Target, a Barwin domain-containing protein from the Chlorella clade: MSASADSASPSPPSTPSVGAFASSSSSNNDGKCLNGSEATLVQYLGPVRSTYHFYHPDYNVSTVYCADSFAGKARSWDLEFPWVAYCAPFLGGMTQDKCGKLLRITNASGGMRLIVRVVDSCGNNGMDLDQQSAFNPLDTEGSGYLQGYINLTLELVEC

Starting antibody Fv: VH: QVQLVQSGAEVKKPGASVKVSCKASGYTYTFLPNHWVRQAPGQRPEWMGWIIPYFGNTKYSQKFQDRVNLTRDTSASTVFMELINLRFEDTAIYYCIRLEGHYPWGQGTLVTVSS VL: EIVLTQSPLSLPVTLGQPASISCRSSQDLLTPDGDSMLNWFQQRPGQSPRRLIYKASTRDSGVPDRFSGSGSGTDFTLRISRVEAEDIGVYYCMQDATAFLTFGQGTRLEIK

The predicted pose of the binder on its target:
């Protein structure tokens, strides 16, 4: 049984209004590729909950689900984006072909966006973001750490 | 072992601005935040904000959000803190911090606001 | 905002005797991974702070074993088993459980 969660047509999502939270200009380059270019939307996925985990800076990359995808890669490649563990039901769930994929995530208010790299699996039917580099920036209200999660909107992208 | 080196001490008049640089050596995690705190004489450190050099996104404390601007130059592994409309109470040592390894602090930049 | 409250604020001690510093957080600092995100820093006069303890109880490398941290959630303690002259300075707790770092008031450790 597969794909029923991923059968929705990828409509362009309504872009959340920037400005409810963002500072005047600098936060709007959130969710861009390394060189500042716009990421290419592959597919809108939908809402997801995320918990957090402590990956950066001290986590052993050989212990994550996607460890084989990092074998032979330059150090800079696996340090280019913050890490996420993926276990959402979209795209048929977590499988090895998701390793290294880029997700653009937007917080509920629409004021903050980031791109993260899938490196690991999880068990919460959502995501598990690195706390310092992804969860905390997206938790603009500051309450997510006590709650244990934040609500996000998820897009598959390419750079 | 990241090391953080800040620009030198500054003396400013009220109403001026200051821009403090923080250059990282051994820098491997550009997507981790650089935090800025200040410490006035005899006071606890006070958080001002952070910037993630990789994305350029920022977060500011409510106290400073109207007067502080954090920027970066990723090609030079450097972040900057600019504080405008300086007041006498802005006299403090300003530090950059990264929350990795031993949680290194820069050596500090004394900003003195005097007439 | 997470408020950290240290006690005592001034701590005169005799060389060779133990010292204890408390830090109480207004909110639980425990993460889903079971870590309490509370750090202890030492600031000697004229220097930037140096981390001693992270995750409430883990001693940083190069920190003498006479320093130890304990506690979880909201109540934390830094202990020095035998105070030495080089331990003079101000000690701060700091939380990094959120994106907004906050510090305790500091505890000034002095030799009697």
């Amino acid at each position: 049984m597969s794909a029923s969660a991923d059968s929705a047509s990828p409509s362009p999502p309504s872009t959340p209004s920037v400005g409810a939270f963002a500072s005047s200009s600098s936060s709007n380059n959130d969710g861009k590729c390394l060189n500042g270019s716009e990421a290419t939307l592959v597919q809108y996925l939908g809402p997801v909950r995320s918990t957090y985990h402590f990956y950066h800076p001290d986590y052993n990359v050989s212990t994550v689900y996607c460890a084989d995808s990092f074998a032979g890669k330059a150090r800079s490649w696996d340090l280019e984006f913050p890490w996420v563990a993926y276990c959402a039901p979209f795209l048929g769930g977590m499988t090895q072909d998701k390793c290294g994929k880029l997700l653009r995530i937007t917080n509920a208010s629409g004021g903050m966006r980031l791109i993260v790299r899938v490196v690991d699996s999880c068990g919460n039917n959502g995501m598990d973001l690195d706390q310092q580099s992804a969860f905390n920036p997206l938790d603009t209200e500051g309450s997510g750490y006590l709650q244990g999660y934040i609500n996000l909107t998820l897009e598959l992208v390419e750079c | 072992q990241v090391q953080l080196v800040q620009s030198g001490a500054e003396v400013k008049k009220p109403g001026a601005s200051v821009k403090v640089s923080c250059k990282a050596s051994g820098y491997t995690y550009t997507f981790l935040p650089n935090h800025w705190v200040r410490q006035a004489p005899g006071q606890r450190p006070e958080w001002m904000g952070w910037i993630i050099p990789y994305f350029g996104n920022t977060k500011y404390s409510q106290k400073f959000q109207d007067r502080v601007n954090l920027t970066r130059d990723t090609s030079a592994s450097t972040v900057f803190m600019e504080l405008i409309n300086l007041r006498f109470e802005d006299t403090a040592i300003y530090y950059c911090i990264r929350l990795e390894g031993h949680y290194p602090w820069g050596q500090g930049t004394l900003v003195t606001v005097s007439s | 905002e997470i408020v950290l409250t240290q006690s005592p604020l001034s701590l005169p001690v005799t060389l060779g005797q133990p010292a204890s510093i408390s830090c109480r957080s207004s909110q639980d600092l425990l993460t889903p991974d079971g870590d309490s995100m509370l750090n202890w820093f030492q600031q000697r006069p004229g220097q930037s702070p140096r981390r001693l303890i992270y995750k409430a109880s883990t001693r940083d490398s190069g920190v003498p074993d006479r320093f130890s941290g304990s506690g979880s959630g909201t109540d934390f303690t830094l202990r020095i088993s035998r105070v030495e002259a080089e331990d003079i300075g101000v000690y701060y707790c700091m939380q990094d459980a959120t994106a907004f770092l906050t510090f305790g008031q500091g505890t000034r450790l002095e030799i009697k």

Numbering is sequential along each chain. Binder residues are marked VH or VL, and unmarked residues belong to the target. At the starting site, VH covers a largely nonpolar surface including Pro57, Leu79, Phe81, Pro82, Met112 and Pro137. VL meets Tyr52, Phe54 and Tyr145, and both chains reach the loop carrying Gln131 and Gln132. All complexes here are computed models, and the binding outcomes drawn from them are predictions, not measurements.

## Candidate 1

VH W50Q replaces a ring resting on Pro137, VH L99F a residue whose backbone hydrogen-bonds to Gln132, and VL Q27Y one that grazes Tyr145 and Leu146. Think of the set as neutral for predicted binding; the starting design stays. VH Gln50 loses Pro137, while VH Phe99 packs against His56, Pro57 and Gln132, and VL Tyr27 against Pro10. Gains and losses may cancel.

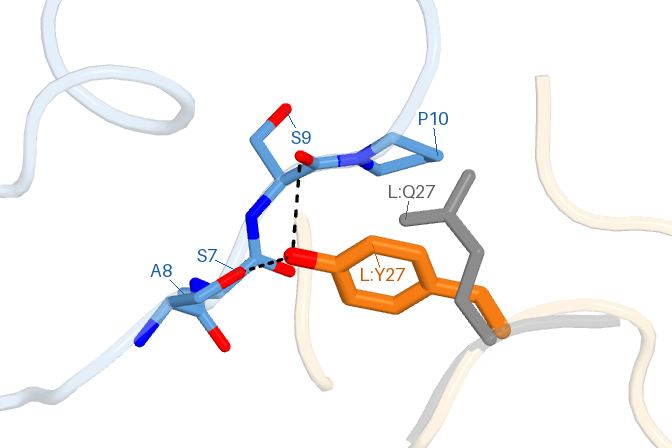
VL Q27Y near Ser7 to Pro10, with the old binder overlaid on the new pose (old side chain gray, new orange, target blue). These views use one predicted model apiece and draw its polar contacts as dashes; a bond that most other predictions lack is treated as absent in the text.

## Candidate 2

VL T31N changes a CDR-L1 threonine lying against Tyr52 and Phe54. Against the target, it makes for a better predicted binder and is carried forward. VL Asn31 only brushes Tyr52 and Gln131, but the pose shifts and VH Phe55 forms a backbone hydrogen bond with Asn29. The benefit may therefore be indirect.

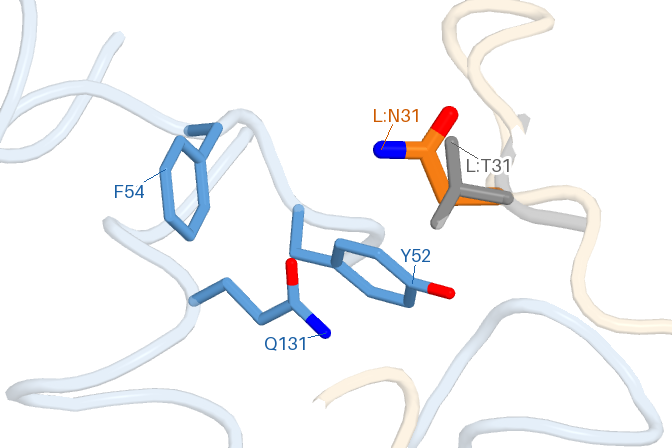
VL T31N with Tyr52, Phe54 and Gln131.

## Candidate 3

VH Y54L, VH L99W and VL K55G come together. VH Tyr54 contacts Asn29 and hydrogen-bonds to the backbone of Cys33 and Leu34, VH Leu99 engages Gln132, and VL Lys55 lies against Phe54. The variant is predicted to bind far less strongly and is discarded. No reliable complex emerges, so neither new contacts nor a single cause can be identified.

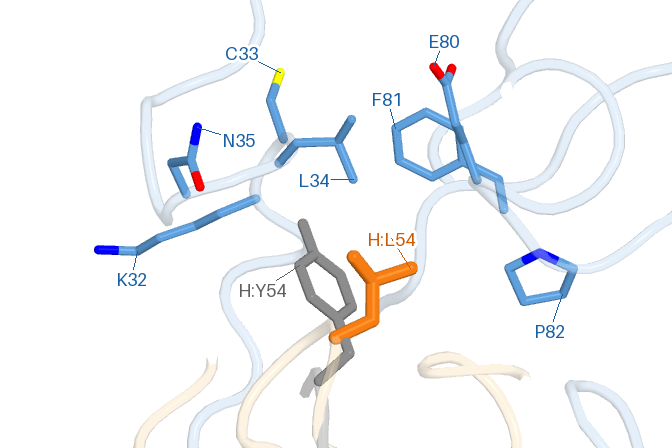
VH Y54L near Cys33, Leu34 and Phe81.

## Candidate 4

VH K59T removes a lysine bonded to the Thr140 backbone. VH Y103H and VL D96G change residues that skim Phe54 and, respectively, Gln132 and Gln131. On evaluation, this binder is predicted to bind far more weakly than the best design so far. Neither new VH residue holds a contact, VL Gly96 merely grazes Gln131, and CDR-H2 loses bonds to Asn29 and Cys33. Loosening of that loop may contribute.

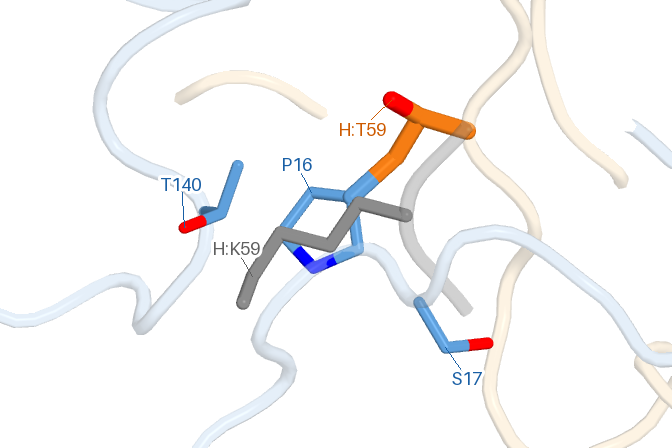
VH K59T near Pro16, Ser17 and Thr140.

## Candidate 5

VH L99Q, VL M37F and VL A97I replace residues that contact Gln132, Phe54 and Gln131, respectively. Think of the trio as an upgrade to predicted binding, and all three are kept. VH Gln99 stays against Gln132, VL Phe37 spans Phe54 and Gln131, and VL Ile97 packs on Tyr145 while its backbone bonds to Asn136. In the shifted pose, VL Asn31 bonds to Gln131 and VH Trp50 reaches Met112. Larger nonpolar VL side chains plausibly cover the target's rings better, though no mutation is isolated.

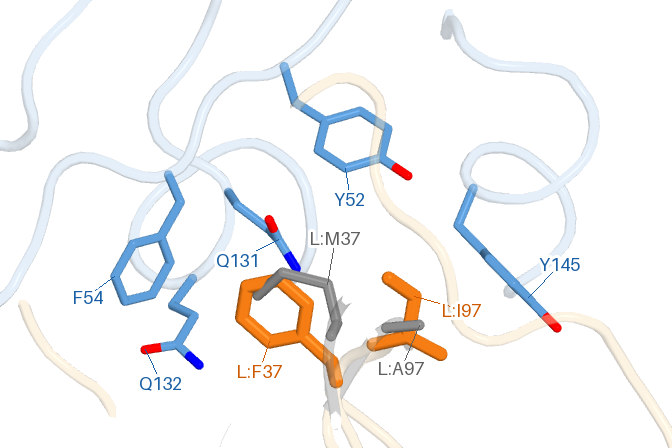
VL A97I and VL M37F among Phe54, Gln131 and Tyr145.

## Candidate 6

VH Y29F removes the hydroxyl from a CDR-H1 ring touching His56, Pro57 and Leu79. Against the target, this makes for a worse predicted binder and is dropped. The pose moves, and VH Phe29 retains only Leu79. A polar group may help to position this side chain.

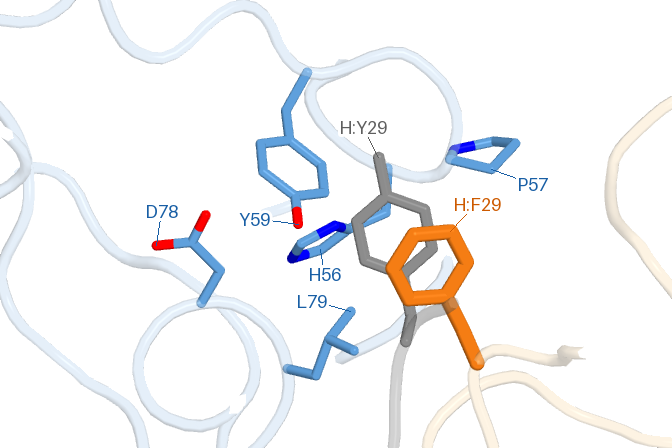
VH Y29F beside His56, Pro57 and Leu79.

## Candidate 7

VH P33L, VH Y54S and VH E100D alter a proline grazing Gln132, a tyrosine resting on Leu34 and a glutamate grazing Pro57. The variant is expected to bind much more strongly and becomes the best design so far. VH Leu33 now packs against Pro137, while VH Ser54 and VH Asp100 make only glancing contacts. As the pose shifts, the VL Asp28 backbone bonds to Tyr145. Leucine suits the nonpolar proline ring, but the gain belongs to the set.

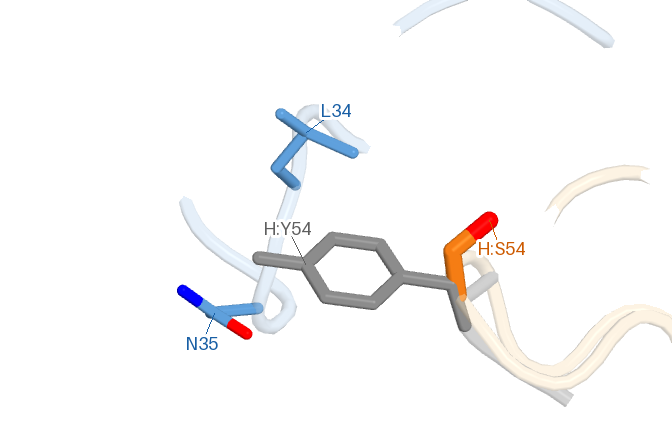
VH Y54S beside Leu34 and Asn35.

## Candidate 8

VH L32Y changes a residue skimming His56, Pro57 and Ser133, VH W50V a ring covering Met112 and Pro137, and VL A99N a side chain against Asn136. Once evaluated, this binder is expected to bind far more weakly than the best design so far. VL Asn99 adds a bond to the Asn136 backbone, but VH Tyr32 makes little contact and VH Val50 none that lasts. Uncovering the nonpolar patch is a plausible cause.

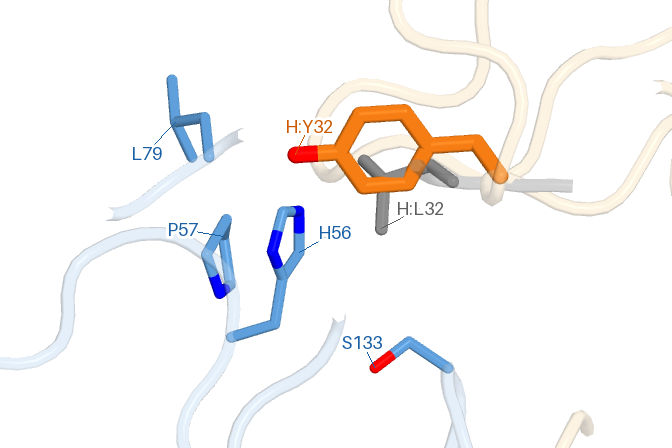
VH L32Y near His56, Pro57, Leu79 and Ser133.

## Candidate 9

VL D28E, VL P32I and VL A99S replace residues engaging Tyr145, Tyr52 and Asn136, respectively. Think of them as neutral for modeled binding; none is kept. Each retains its partner, and the VL Ile32 backbone adds a bond to Tyr52. The loss of the bond from VL Gln27 to Tyr145 may offset it.

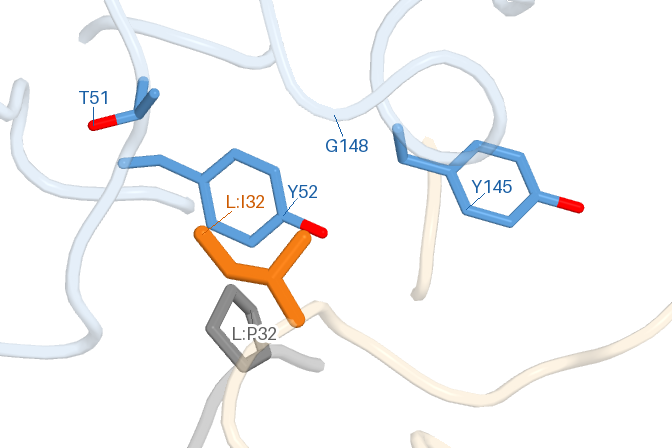
VL P32I near Thr51, Tyr52 and Tyr145.

## Candidate 10

VH T58N changes a CDR-H2 residue whose backbone bonds to Asn29. Against the target, it makes for an essentially unchanged predicted binder and is not adopted. VH Asn58 makes the same bond, which presumably depends little on the side chain.

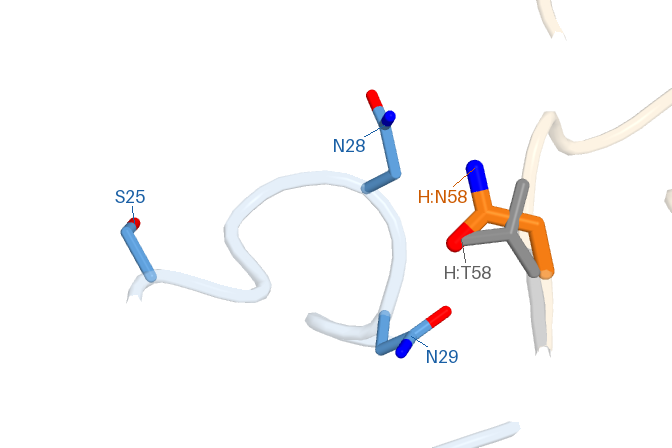
VH T58N near Ser25, Asn28 and Asn29.

## Candidate 11

VH Y29G, VL F37I and VL I97V shrink three side chains. The originals cover Pro57 and Leu79, Phe54 and Gln131, and Tyr145, respectively. The variant is predicted to bind less strongly and is set aside. VH Gly29 loses contact and VL Ile37 keeps only Phe54, while VL Val97 holds Tyr145 and adds a backbone bond to Gln131. Reduced packing likely outweighs that addition.

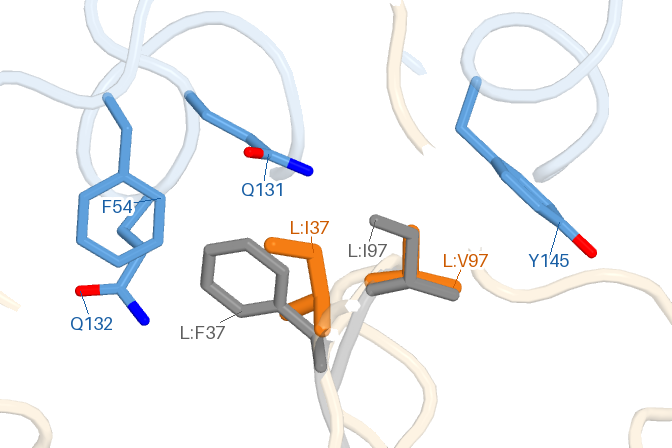
VL I97V and VL F37I among Phe54, Gln131 and Tyr145.

## Candidate 12

VL F100P replaces a CDR-L3 ring lying against Thr140 and Gly142. On evaluation, predicted binding is far weaker than for the best design so far. VL Pro100 has no lasting contact, and the shifted pose costs VH its contacts with Asn29 and Thr140 and that of VH Trp50 with Met112. Proline restricts the backbone and lacks an amide hydrogen, so it may distort the loop.

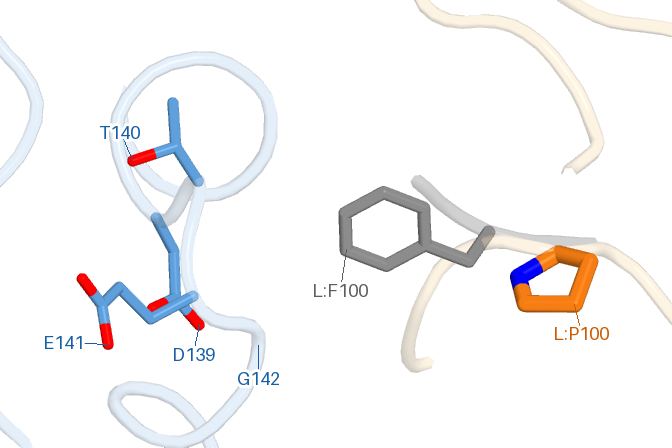
VL F100P beside Asp139 to Gly142.

## Candidate 13

VH Y29H exchanges the ring on Pro57 and Leu79 for a smaller polar one. Think of it as neutral for predicted binding, so tyrosine stays. VH His29 keeps only Leu79, just as phenylalanine does. Their different outcomes suggest that polarity matters more than touching Pro57.

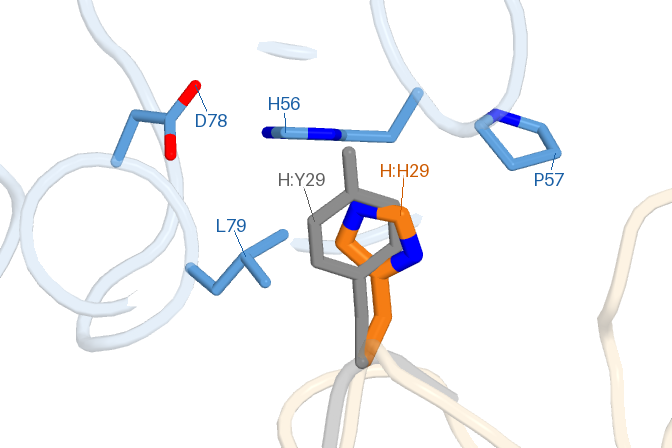
VH Y29H beside Pro57, Asp78 and Leu79.

## Candidate 14

VH Y29K, VL L30Q and VL F100R replace the tyrosine on Pro57 and Leu79, a leucine grazing Tyr52, and the phenylalanine on Thr140 and Gly142. Against the target, they make for a binder of about equal predicted strength and are not retained. VH Lys29 keeps Leu79, and neither new VL residue holds a contact. Since arginine also loses the VL Phe100 contacts, the proline penalty more likely reflects backbone shape.

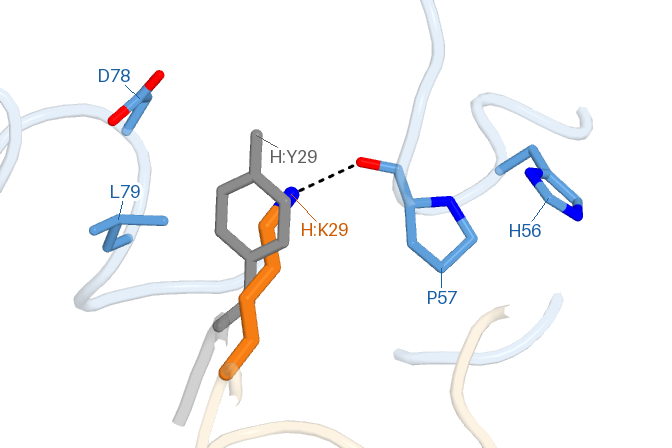
VH Y29K beside Pro57, Asp78 and Leu79.

## Candidate 15

VH W50V alone replaces the indole covering Met112 and Pro137. The variant is expected to bind much less strongly and is discarded. VH Val50 reaches neither residue, and contacts with Asn29, Thr140 and Phe21 disappear as the pose moves. This mutation could account for candidate 8 by itself. Glutamine is tolerated in candidate 1, but with other mutations and before the Met112 contact forms, so the need for tryptophan may depend on context.

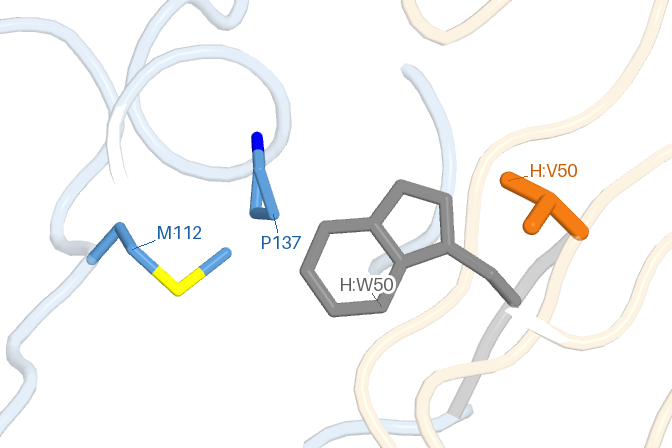
VH W50V with Met112 and Pro137.

## Candidate 16

VH I52R and VH S54Y change residues that brush Leu114 and Leu34, and VL P32E a proline against Tyr52. Evaluation predicts far weaker binding than for the best design so far. VH Arg52 packs on Leu114 and bonds to the Ser133 backbone, VH Tyr54 only brushes Leu34, and VL Glu32 bonds to Tyr52 but sits near Asp128. Charge repulsion may contribute, as may the loss of Met112 contacts by VH Trp50 and VH Asn57.

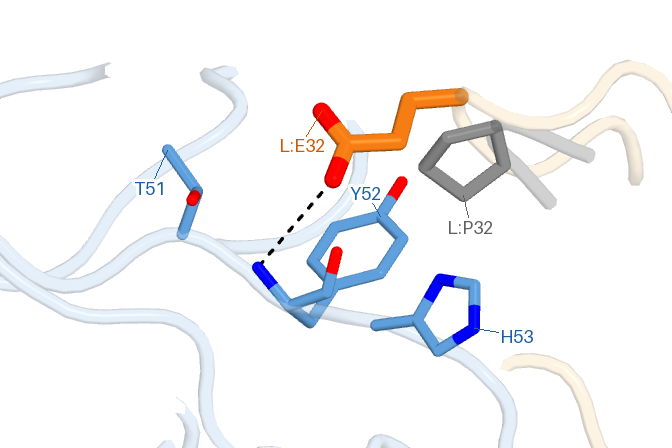
VL P32E with Thr51, Tyr52 and His53.

## What the predictions favor

Candidate 7 is the best overall, with a confidently modeled interface and far stronger predicted binding than the start. It carries VH P33L, Y54S, L99Q and E100D, and VL T31N, M37F and A97I.

Final design: VH: QVQLVQSGAEVKKPGASVKVSCKASGYTYTFLLNHWVRQAPGQRPEWMGWIIPSFGNTKYSQKFQDRVNLTRDTSASTVFMELINLRFEDTAIYYCIRQDGHYPWGQGTLVTVSS VL: EIVLTQSPLSLPVTLGQPASISCRSSQDLLNPDGDSFLNWFQQRPGQSPRRLIYKASTRDSGVPDRFSGSGSGTDFTLRISRVEAEDIGVYYCMQDITAFLTFGQGTRLEIK

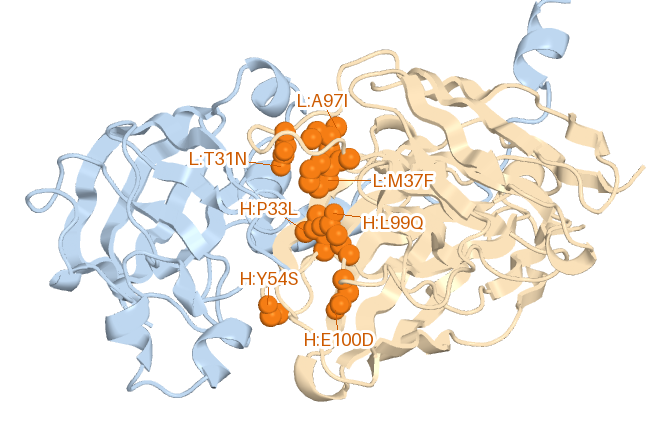
The final complex, with the target pale blue, the binder pale orange and side chains that differ from the start as orange spheres.

The predictions favor broad nonpolar coverage by VH, with Trp50 of VH over Met112 and Pro137 and VH Leu33 beside it. VH Phe31 and VH Phe55, never varied, cover the surface around Phe81. VH position 29 appears to need both reach to Leu79 and a polar group, as tyrosine, histidine and lysine provide.

On VL, the favored design pairs an aromatic at position 37 against Phe54 with a branched nonpolar residue at 97 against Tyr145, while VL Asn31 bonds to Gln131. The models argue against valine at VH 50, proline at VL 100, phenylalanine at VH 29 and, less certainly, an acidic side chain near Asp128. Added hydrogen bonds do not reliably improve predicted binding when packing is lost.